# Shaping a nanobody against a Capnocytophaga heat-inducible protein

A leucine in a loop of the heat-inducible protein from Capnocytophaga sat at the heart of this site, touched by the starting nanobody's framework, CDR2 and CDR3. The structures and binding effects below were computed rather than measured, so take them as plausible estimates.

Target: MKKIKFMMLLSVAIGLGSCSTSTQAVYWVNSSQVESSAGAGKMQCLQVYKGDNLSKAQWEAFCAPIEGFTFEEGYFKKIEVSEKPLKDVSAGAPNIAYTLVREIEKVKDSRFDLQGEWKLVSMGEMVITPEAQPTLKLNISEMKVNGSDSCNTFMGSIKTLTDKELVFGDLASTLMLCVEKMEVADAFGMAMQKVRQYQLKGDQLLLTDKQGGVLLTFAKK

Starting nanobody: QVQLQESGGGLVQAGGSLRLSCAASGTTISTYALGWYRQAPGKEREFVATISRGGSTIYADSVKGRFTISRDNAKNTVYLQMNSLKPEDTAVYYCAVASRFGMRVKYWGQGTQVTVSS

Predicted complex (target, then binder):
């Protein structure tokens, strides 16, 4: 007899389409996705971290689907995932099937409270009118900023964003001439360069210098 | 005193290309945003392109994909590469130096004529 006579005790091998064992792992899933250009085009991928401490997370792109998992922008999710090796996969296809076992924890990313469009309501003692009203648009998932100083549009990146800090990177803007709006536009631009921190107070966003001095106050648009 | 001098303008047939240069003297451009504007006869001066201190660019919709702004801080010069030129691009082109974000144009160039024949 070949040792194969215990194949029926292995019986598992024939009656079971798969001999591979699934394993379970715990992932933190980031509050935002990342774009990947791998393969035939651009796609949105999850970002995962397999450690325990969310404050120390080092996110890695995760482009395989997780069956049963629903991504929710603005929330960190701790999930348990079943990892099952696949057989006979075509070249370039994923060789592991991922299935959501359970959602362990869901934590709001409070930085996403900044997400969206804001209109300036206060800047020092200047009068802000609808005709000369700067705006600010924050995209937290992409770490980008856009807006208007009432005359020119601007765009750029968010360099640093924590629960307290907000620092913009290099900002580009149009250079139109708007005689009636230049006082507001110039003051807004100068204030924007000094922004280092932020506070949310009710429906208002306060942008402050490093010492906590209020430079700009916005209301949700 | 600060001077901005454009060059590279001229007459070109539709579909052609030109490269404008703007050399600055009396200041260094490395800490400024730079731009190109144009003014067609009987029209207001309009924005064409800007490049920030860090190299980020913005273009007017009418030139996007055809024009490229660039800077060479070592040569104290800003460029505008203009491809696929159209008769509508005919104008006097001005370079501009602006302060950092939110400031007005500090210095204007003298202008260079670009004429695109059909």
């Amino acid at each position: 007899m070949k040792k194969i006579k215990f194949m029926m005790l292995l019986s598992v091998a024939i009656g079971l389409g798969s001999c591979s064992t699934s394993t379970q792992a715990v992932y933190w899933v980031n509050s935002s996705q990342v774009e990947s250009s791998a393969g035939a085009g651009k796609m949105q991928c999850l970002q995962v971290y397999k450690g325990d401490n969310l404050s120390k997370a080092q996110w890695e792109a995760f482009c395989a689907p997780i069956e049963g998992f629903t991504f929710e922008e603005g929330y960190f999710k701790k999930i348990e995932v079943s990892e099952k090796p696949l057989k006979d996969v075509s070249a370039g296809a994923p060789n592991i099937a991922y299935t959501l076992v359970r959602e362990i924890e869901k934590v709001k990313d409070s930085r996403f409270d900044l997400q969206g469009e804001w209109k300036l309501v206060s800047m020092g003692e200047m009068v802000i009118t609808p005709e000369a009203q700067p705006t600010l648009k924050l995209n937290i998932s992409e770490m980008k900023v856009n807006g208007s100083d009432s005359c020119n549009t601007f765009m750029g990146s968010i360099k640093t964003l924590t629960d307290k800090e907000l620092v913009f990177g290099d900002l580009a803007s149009t250079l139109m001439l708007c005689v009636e709006k230049m006082e507001v536009a110039d003051a807004f631009g100068m204030a924007m360069q000094k922004v280092r921190q932020y506070q949310l107070k009710g429906d208002q966003l306060l942008l402050t210098d490093k010492q906590g001095g209020v430079l700009l106050t916005f209301a949700k648009k | 005193q600060v001077q901005l001098q454009e060059s590279g303008g001229g007459l070109v047939q539709a579909g052609g290309s030109l490269r404008l240069s703007c050399a600055a003297s009396g200041t260094t451009i490395s800490t400024y945003a730079l731009g190109w504007y144009r003014q067609a006869p009987g029209k207001e001066r309009e924005f064409v392109a800007t490049i920030s201190r860090g190299g980020s660019t913005i273009y007017a919709d009418s030139v996007k994909g055809r024009f490229t702004i660039s800077r060479d801080n070592a040569k104290n010069t800003v460029y505008l590469q203009m491809n696929s030129l159209k008769p509508e691009d005919t104008a006097v082109y001005y370079c501009a130096v602006a302060s950092r974000f939110g400031m007005r144009v500090k210095y204007w160039g003298q202008g260079t004529q670009v004429t695109v024949s059909s």

Numbering is sequential along each chain, not by an antibody scheme. Here, residues up to 118 are the binder's, and those from 149 upward are the target's. The parent sequence means the best design so far.

## 1. Positions 98 and 101

The first step put glycine in place of both Ala98 and Phe101 in CDR3. Ala98 had rested on target Leu175, and Phe101 on Phe154, Leu171, Gly189 and Met192.

Predicted binding was greatly improved, and this became the parent sequence. Gly98 only grazed Leu175, which binder Ala33 now touched, and the Gly101 backbone hydrogen-bonded to Gln193. The glycines may have let the loop settle differently, though neither was tested alone.

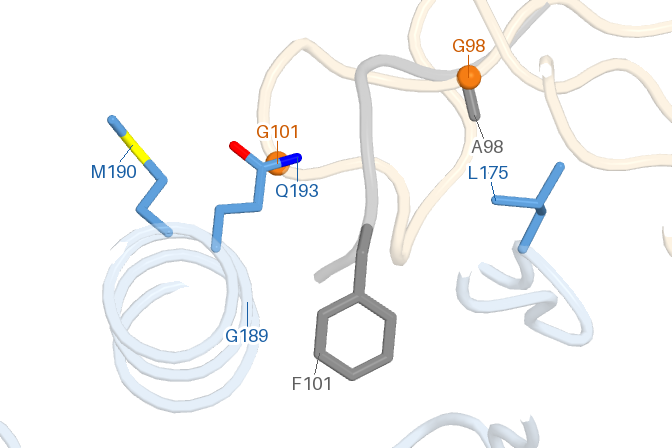
Glycine in place of Ala98 and Phe101 near target Leu175 and Gln193, with the old binder laid onto the new pose (old side chains gray, new orange, target blue). The close-ups each come from a single predicted structure, whose polar contacts are dashed; only those that persist from model to model count as bonds in the text.

## 2. Position 105

Next came tryptophan in place of Val105, a CDR3 residue that touched target Leu177 and shared a backbone-to-backbone hydrogen bond with Leu175.

The calculation strongly disfavored the change, which was dropped. No reliable binding arrangement emerged; perhaps the indole was too large where the backbones ran together.

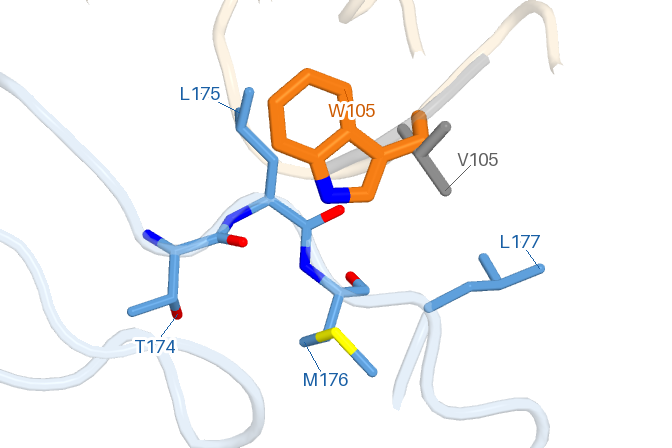
Tryptophan in place of Val105, laid onto the earlier pose beside target Leu175 and Leu177.

## 3. Position 104

This step put tyrosine in place of Arg104, which lay against target Met182 and formed a salt bridge with Asp186.

The variant was predicted to bind worse, so arginine stayed. Tyrosine touched both residues but could not pair charges, and binder Val105 lost its backbone bond to Leu175. Those losses probably outweighed new hydrogen bonds from Ser99 and Gly101 to Asp186.

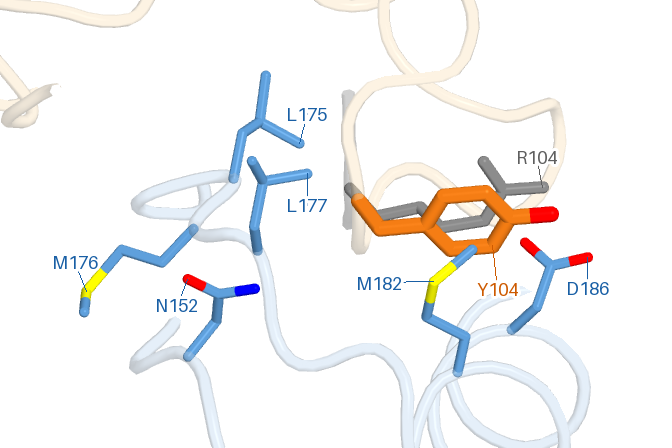
Tyrosine in place of Arg104, with target Met182 and Asp186.

## 4. Positions 54 and 100

Isoleucine went in place of Gly54 in CDR2, and glycine in place of Arg100 in CDR3. The old residues had hydrogen-bonded through their backbones to target Asp170 and Gln193, respectively.

The modelled interaction got much weaker, with no dependable placement of the binder, and neither change was kept. Crowding near Asp170 or an overly flexible CDR3 could have been responsible.

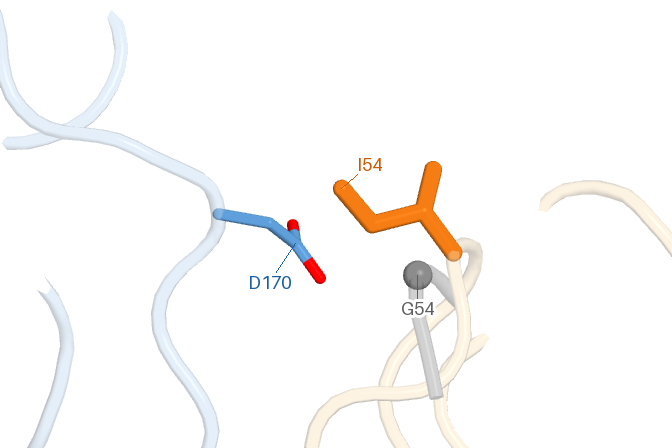
Isoleucine in place of Gly54, beside target Asp170.

## 5. Position 103

Tyrosine was tried in place of Met103. This CDR3 methionine lay on target Phe154 and Gly189, while its backbone hydrogen-bonded to Asn152 and Ser173.

Predicted binding was sharply reduced, and the parent sequence stood. The complex was too uncertain to interpret, but burying a hydroxyl in this largely nonpolar spot may have been costly.

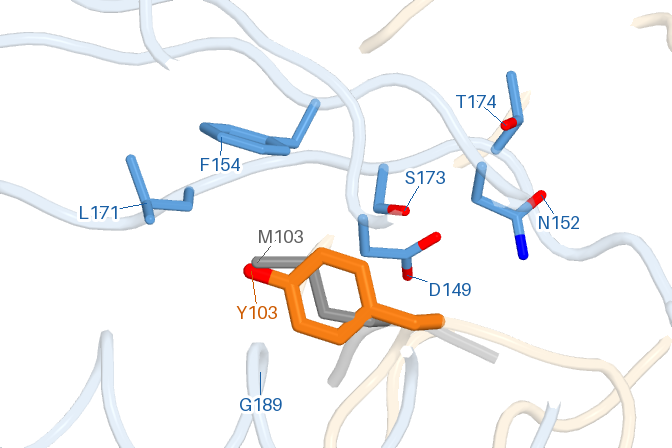
Tyrosine in place of Met103, among target Asn152, Phe154, Leu171 and Gly189.

## 6. Position 55

The change here was alanine in place of Gly55, a CDR2 residue that only brushed target Asp170.

Predicted binding was essentially unchanged, and glycine was retained. Alanine made the same marginal contact, suggesting that its methyl group had little to engage.

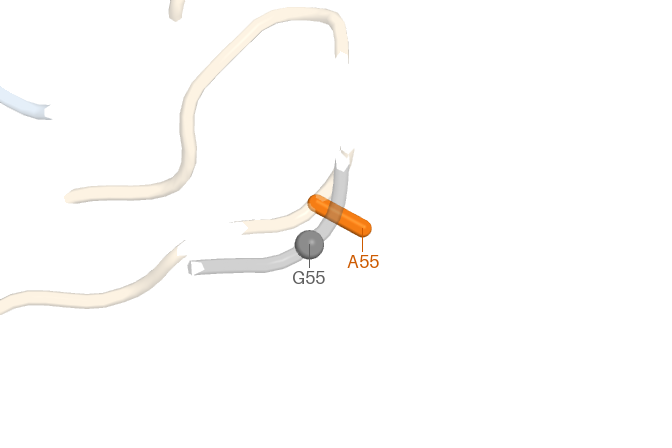
Alanine in place of Gly55, with no target residue near enough to draw.

## 7. Position 102

Lysine went in place of Gly102, which had only skimmed target Ser173, Leu175 and Gln193.

The modelled interaction got stronger, and lysine joined the parent sequence. It formed a salt bridge with Asp186, the likely source of the gain. Binder Ser56 also gained a backbone hydrogen bond to Asp170, although Tyr37 lost its bond to Thr174 and the contacts of Met103 shifted.

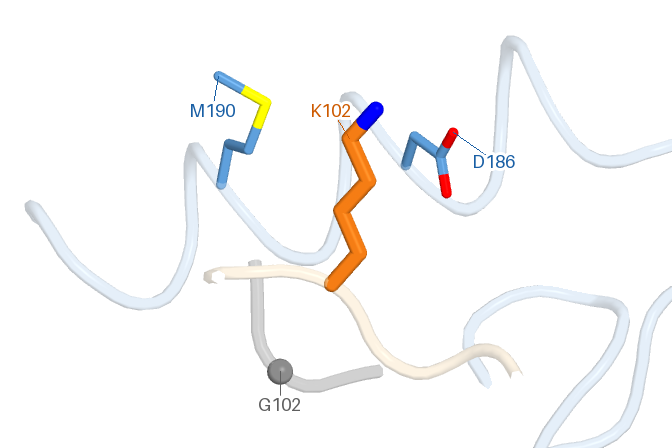
Lysine in place of Gly102, with target Asp186 and Met190.

## 8. Position 103

This step put leucine in place of Met103, which now touched target Asp149, Phe154 and Ser173 and retained its backbone bond to Asn152.

The variant was predicted to bind far worse and was discarded. It yielded no trustworthy complex. Leucine is hydrophobic like methionine, so its shorter, forked shape may have been the problem.

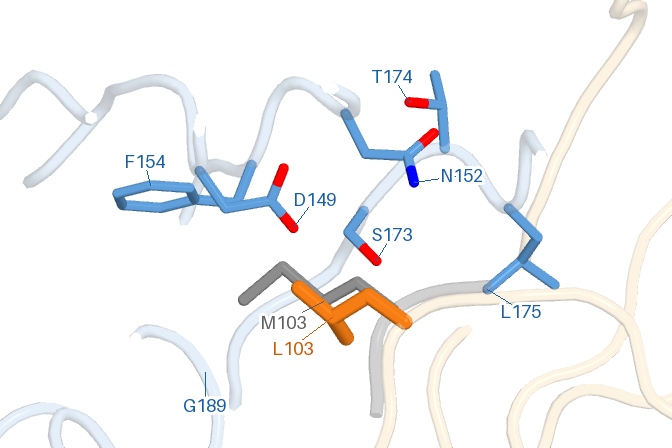
Leucine in place of Met103, near target Asp149, Phe154 and Ser173.

## 9. Positions 54 and 101

Alanine in place of Gly54 was paired with asparagine in place of Gly101. By now Gly54 scarcely touched target Asp170, while the Gly101 backbone still bonded to Gln193.

The calculation disfavored the pair, so both glycines remained. Ala54 rested on Asp170, but binder Ser56 lost its bond there, and Asn101 only grazed Met190 and Gln193. Either lost hydrogen bond could have mattered.

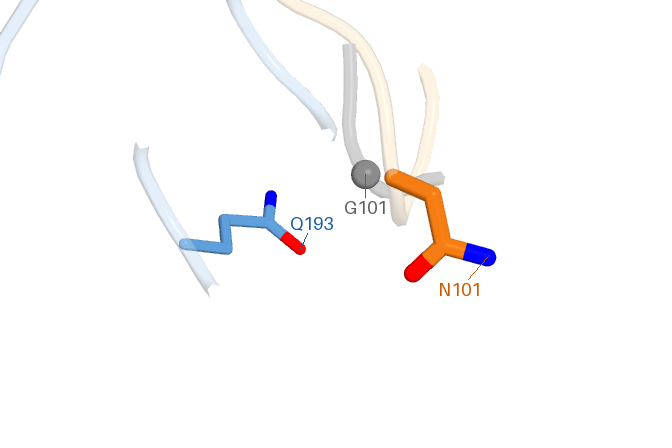
Asparagine in place of Gly101, beside target Gln193.

## 10. Positions 101 and 105

Leucine went in place of Gly101 and isoleucine in place of Val105. The old backbones had bonded to target Gln193 and Leu175, respectively.

Predicted binding was greatly reduced, and the parent sequence was kept. Leu101 preserved the Gln193 bond, whereas Ile105 touched Leu175 without the backbone pairing. Binder Ala33 also lost contact with Leu175, and Met103 with Phe154. Extra bulk at either position may have displaced CDR3.

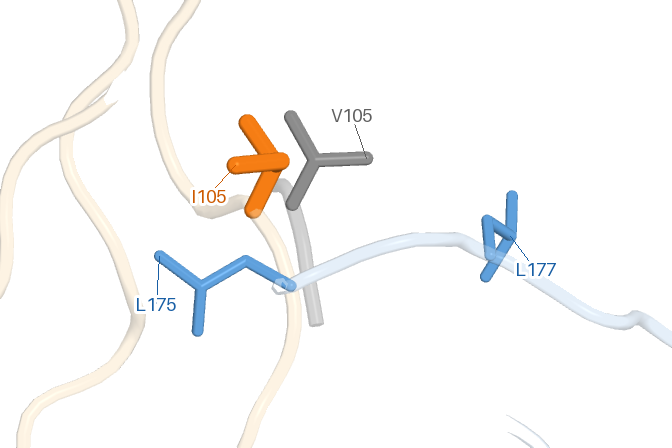
Isoleucine in place of Val105, with target Leu175 and Leu177.

## 11. Positions 57 and 96

This step combined aspartate in place of Thr57 with proline in place of Ala96. Thr57 had lightly touched target Ala172, and Ala96 had no consistent target contact.

The pair was strongly disfavored by the calculation and set aside. With no credible complex, contacts could not explain why. Proline might have disturbed the strand entering CDR3, or aspartate might have been repelled by target Asp170.

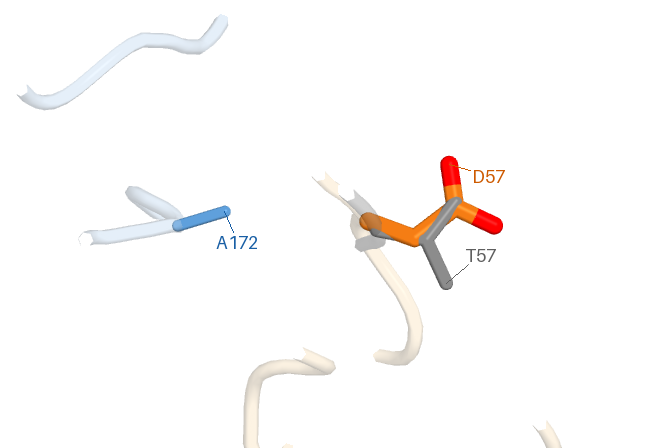
Aspartate in place of Thr57, beside target Ala172.

## 12. Positions 102 and 103

Glutamine was put in place of Lys102, the salt-bridge partner of target Asp186, and serine in place of Met103, which lay against Asp149, Phe154 and Ser173.

The modelled interaction got far weaker, and neither change survived. The binder found no convincing position, plausibly because a charge pair and a hydrophobic contact were removed together.

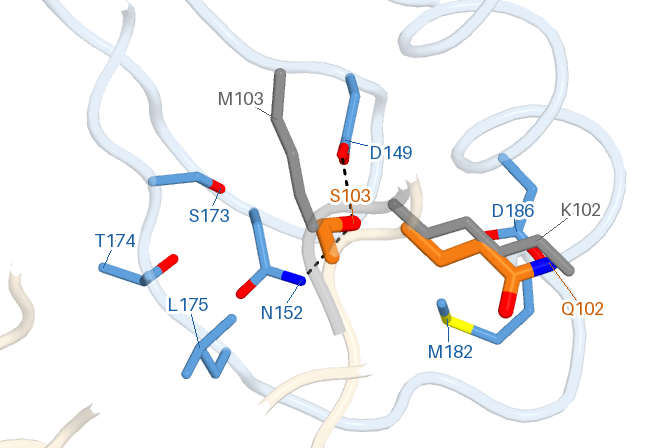
Glutamine in place of Lys102 and serine in place of Met103, with target Asp149, Ser173 and Asp186.

## 13. Positions 32 and 103

Asparagine went in place of Tyr32 in CDR1, and phenylalanine in place of Met103. Tyr32 had no lasting target contact, while Met103 touched Asp149, Phe154 and Ser173.

This variant was predicted to bind better, and both changes were carried forward. Phe103 kept those contacts and the backbone bond to Asn152, and also reached Leu171 and Gly189. Asn32 made no lasting contact either. A ring without tyrosine's hydroxyl may have filled the pocket well, although its contribution was not isolated.

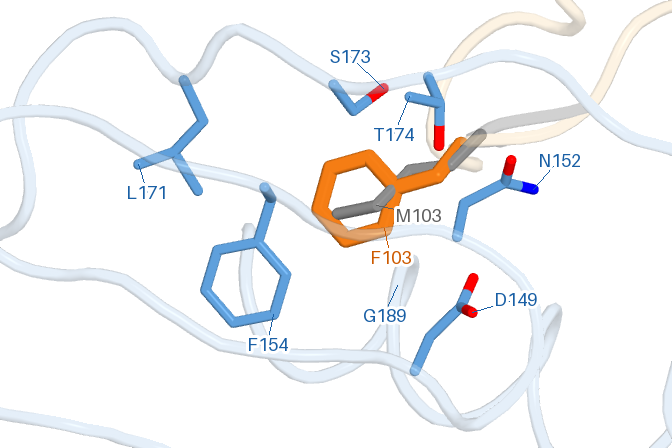
Phenylalanine in place of Met103, among target Phe154, Leu171 and Gly189.

## 14. Positions 35 and 58

Serine in place of Gly35 accompanied valine in place of Ile58. Gly35 had hardly reached target Leu175, and Ile58 had covered Met155, Ala172 and Ser173.

Predicted binding was reduced, leaving the parent sequence as it was. Ser35 touched Leu175, but binder Thr50 no longer did, and Val58 missed Ser173. The serine may merely have traded one contact for another while the shorter valine covered less surface.

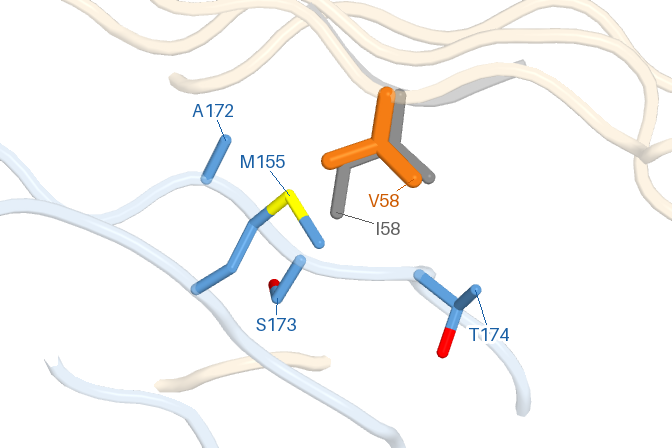
Valine in place of Ile58, with target Met155, Ala172 and Ser173.

## 15. Position 52

Isoleucine was tried in place of Ser52, a CDR2 residue that hydrogen-bonded to target Asp170 and rested on Ala172.

The calculation heavily disfavored it, and serine stayed. No well-defined complex formed, presumably because a bulky hydrocarbon was a poor substitute for a small hydroxyl beside a carboxylate.

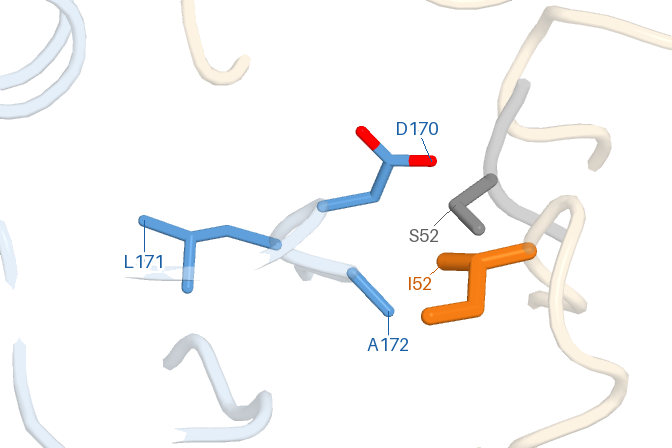
Isoleucine in place of Ser52, near target Asp170 and Ala172.

## What the predictions favored

The best design came from step 13 and was predicted to bind far better than the start, with a confidently modelled interface. It carried Asn32, Gly98, Gly101, Lys102 and Phe103.

Final nanobody: QVQLQESGGGLVQAGGSLRLSCAASGTTISTNALGWYRQAPGKEREFVATISRGGSTIYADSVKGRFTISRDNAKNTVYLQMNSLKPEDTAVYYCAVGSRGKFRVKYWGQGTQVTVSS

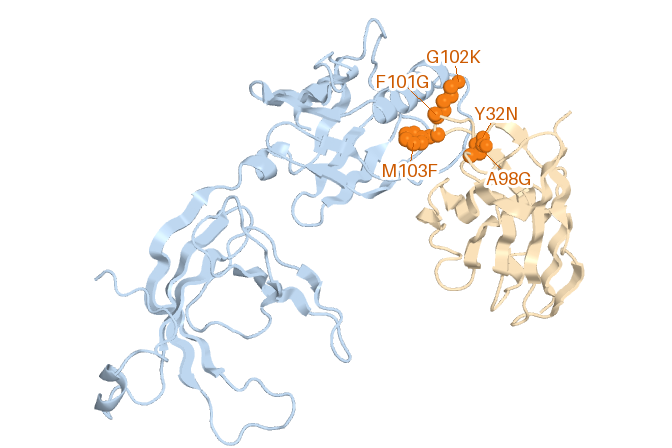
The whole final complex, with the target pale blue, the binder pale orange and side chains that differ from the start as orange spheres.

The predictions favored surrounding target Leu175 with binder Ala33, Tyr37, Thr50 and a compact Val105 that paired backbones with it. In CDR2, they preferred small, polar Ser52 beside Asp170, with hydrophobic Ile58 across Met155 and Ala172. In CDR3, they favored positive side chains at 102 and 104 against Asp186, glycines at 98 and 101 as a pair, and phenylalanine or methionine at 103 against Phe154.

They argued against tyrosine or leucine at 103, tyrosine at 104, tryptophan at 105 and isoleucine at 52. Larger residues at 54 and 101, and proline at 96, also appeared in disfavored variants, but only alongside other changes, so those warnings were less certain.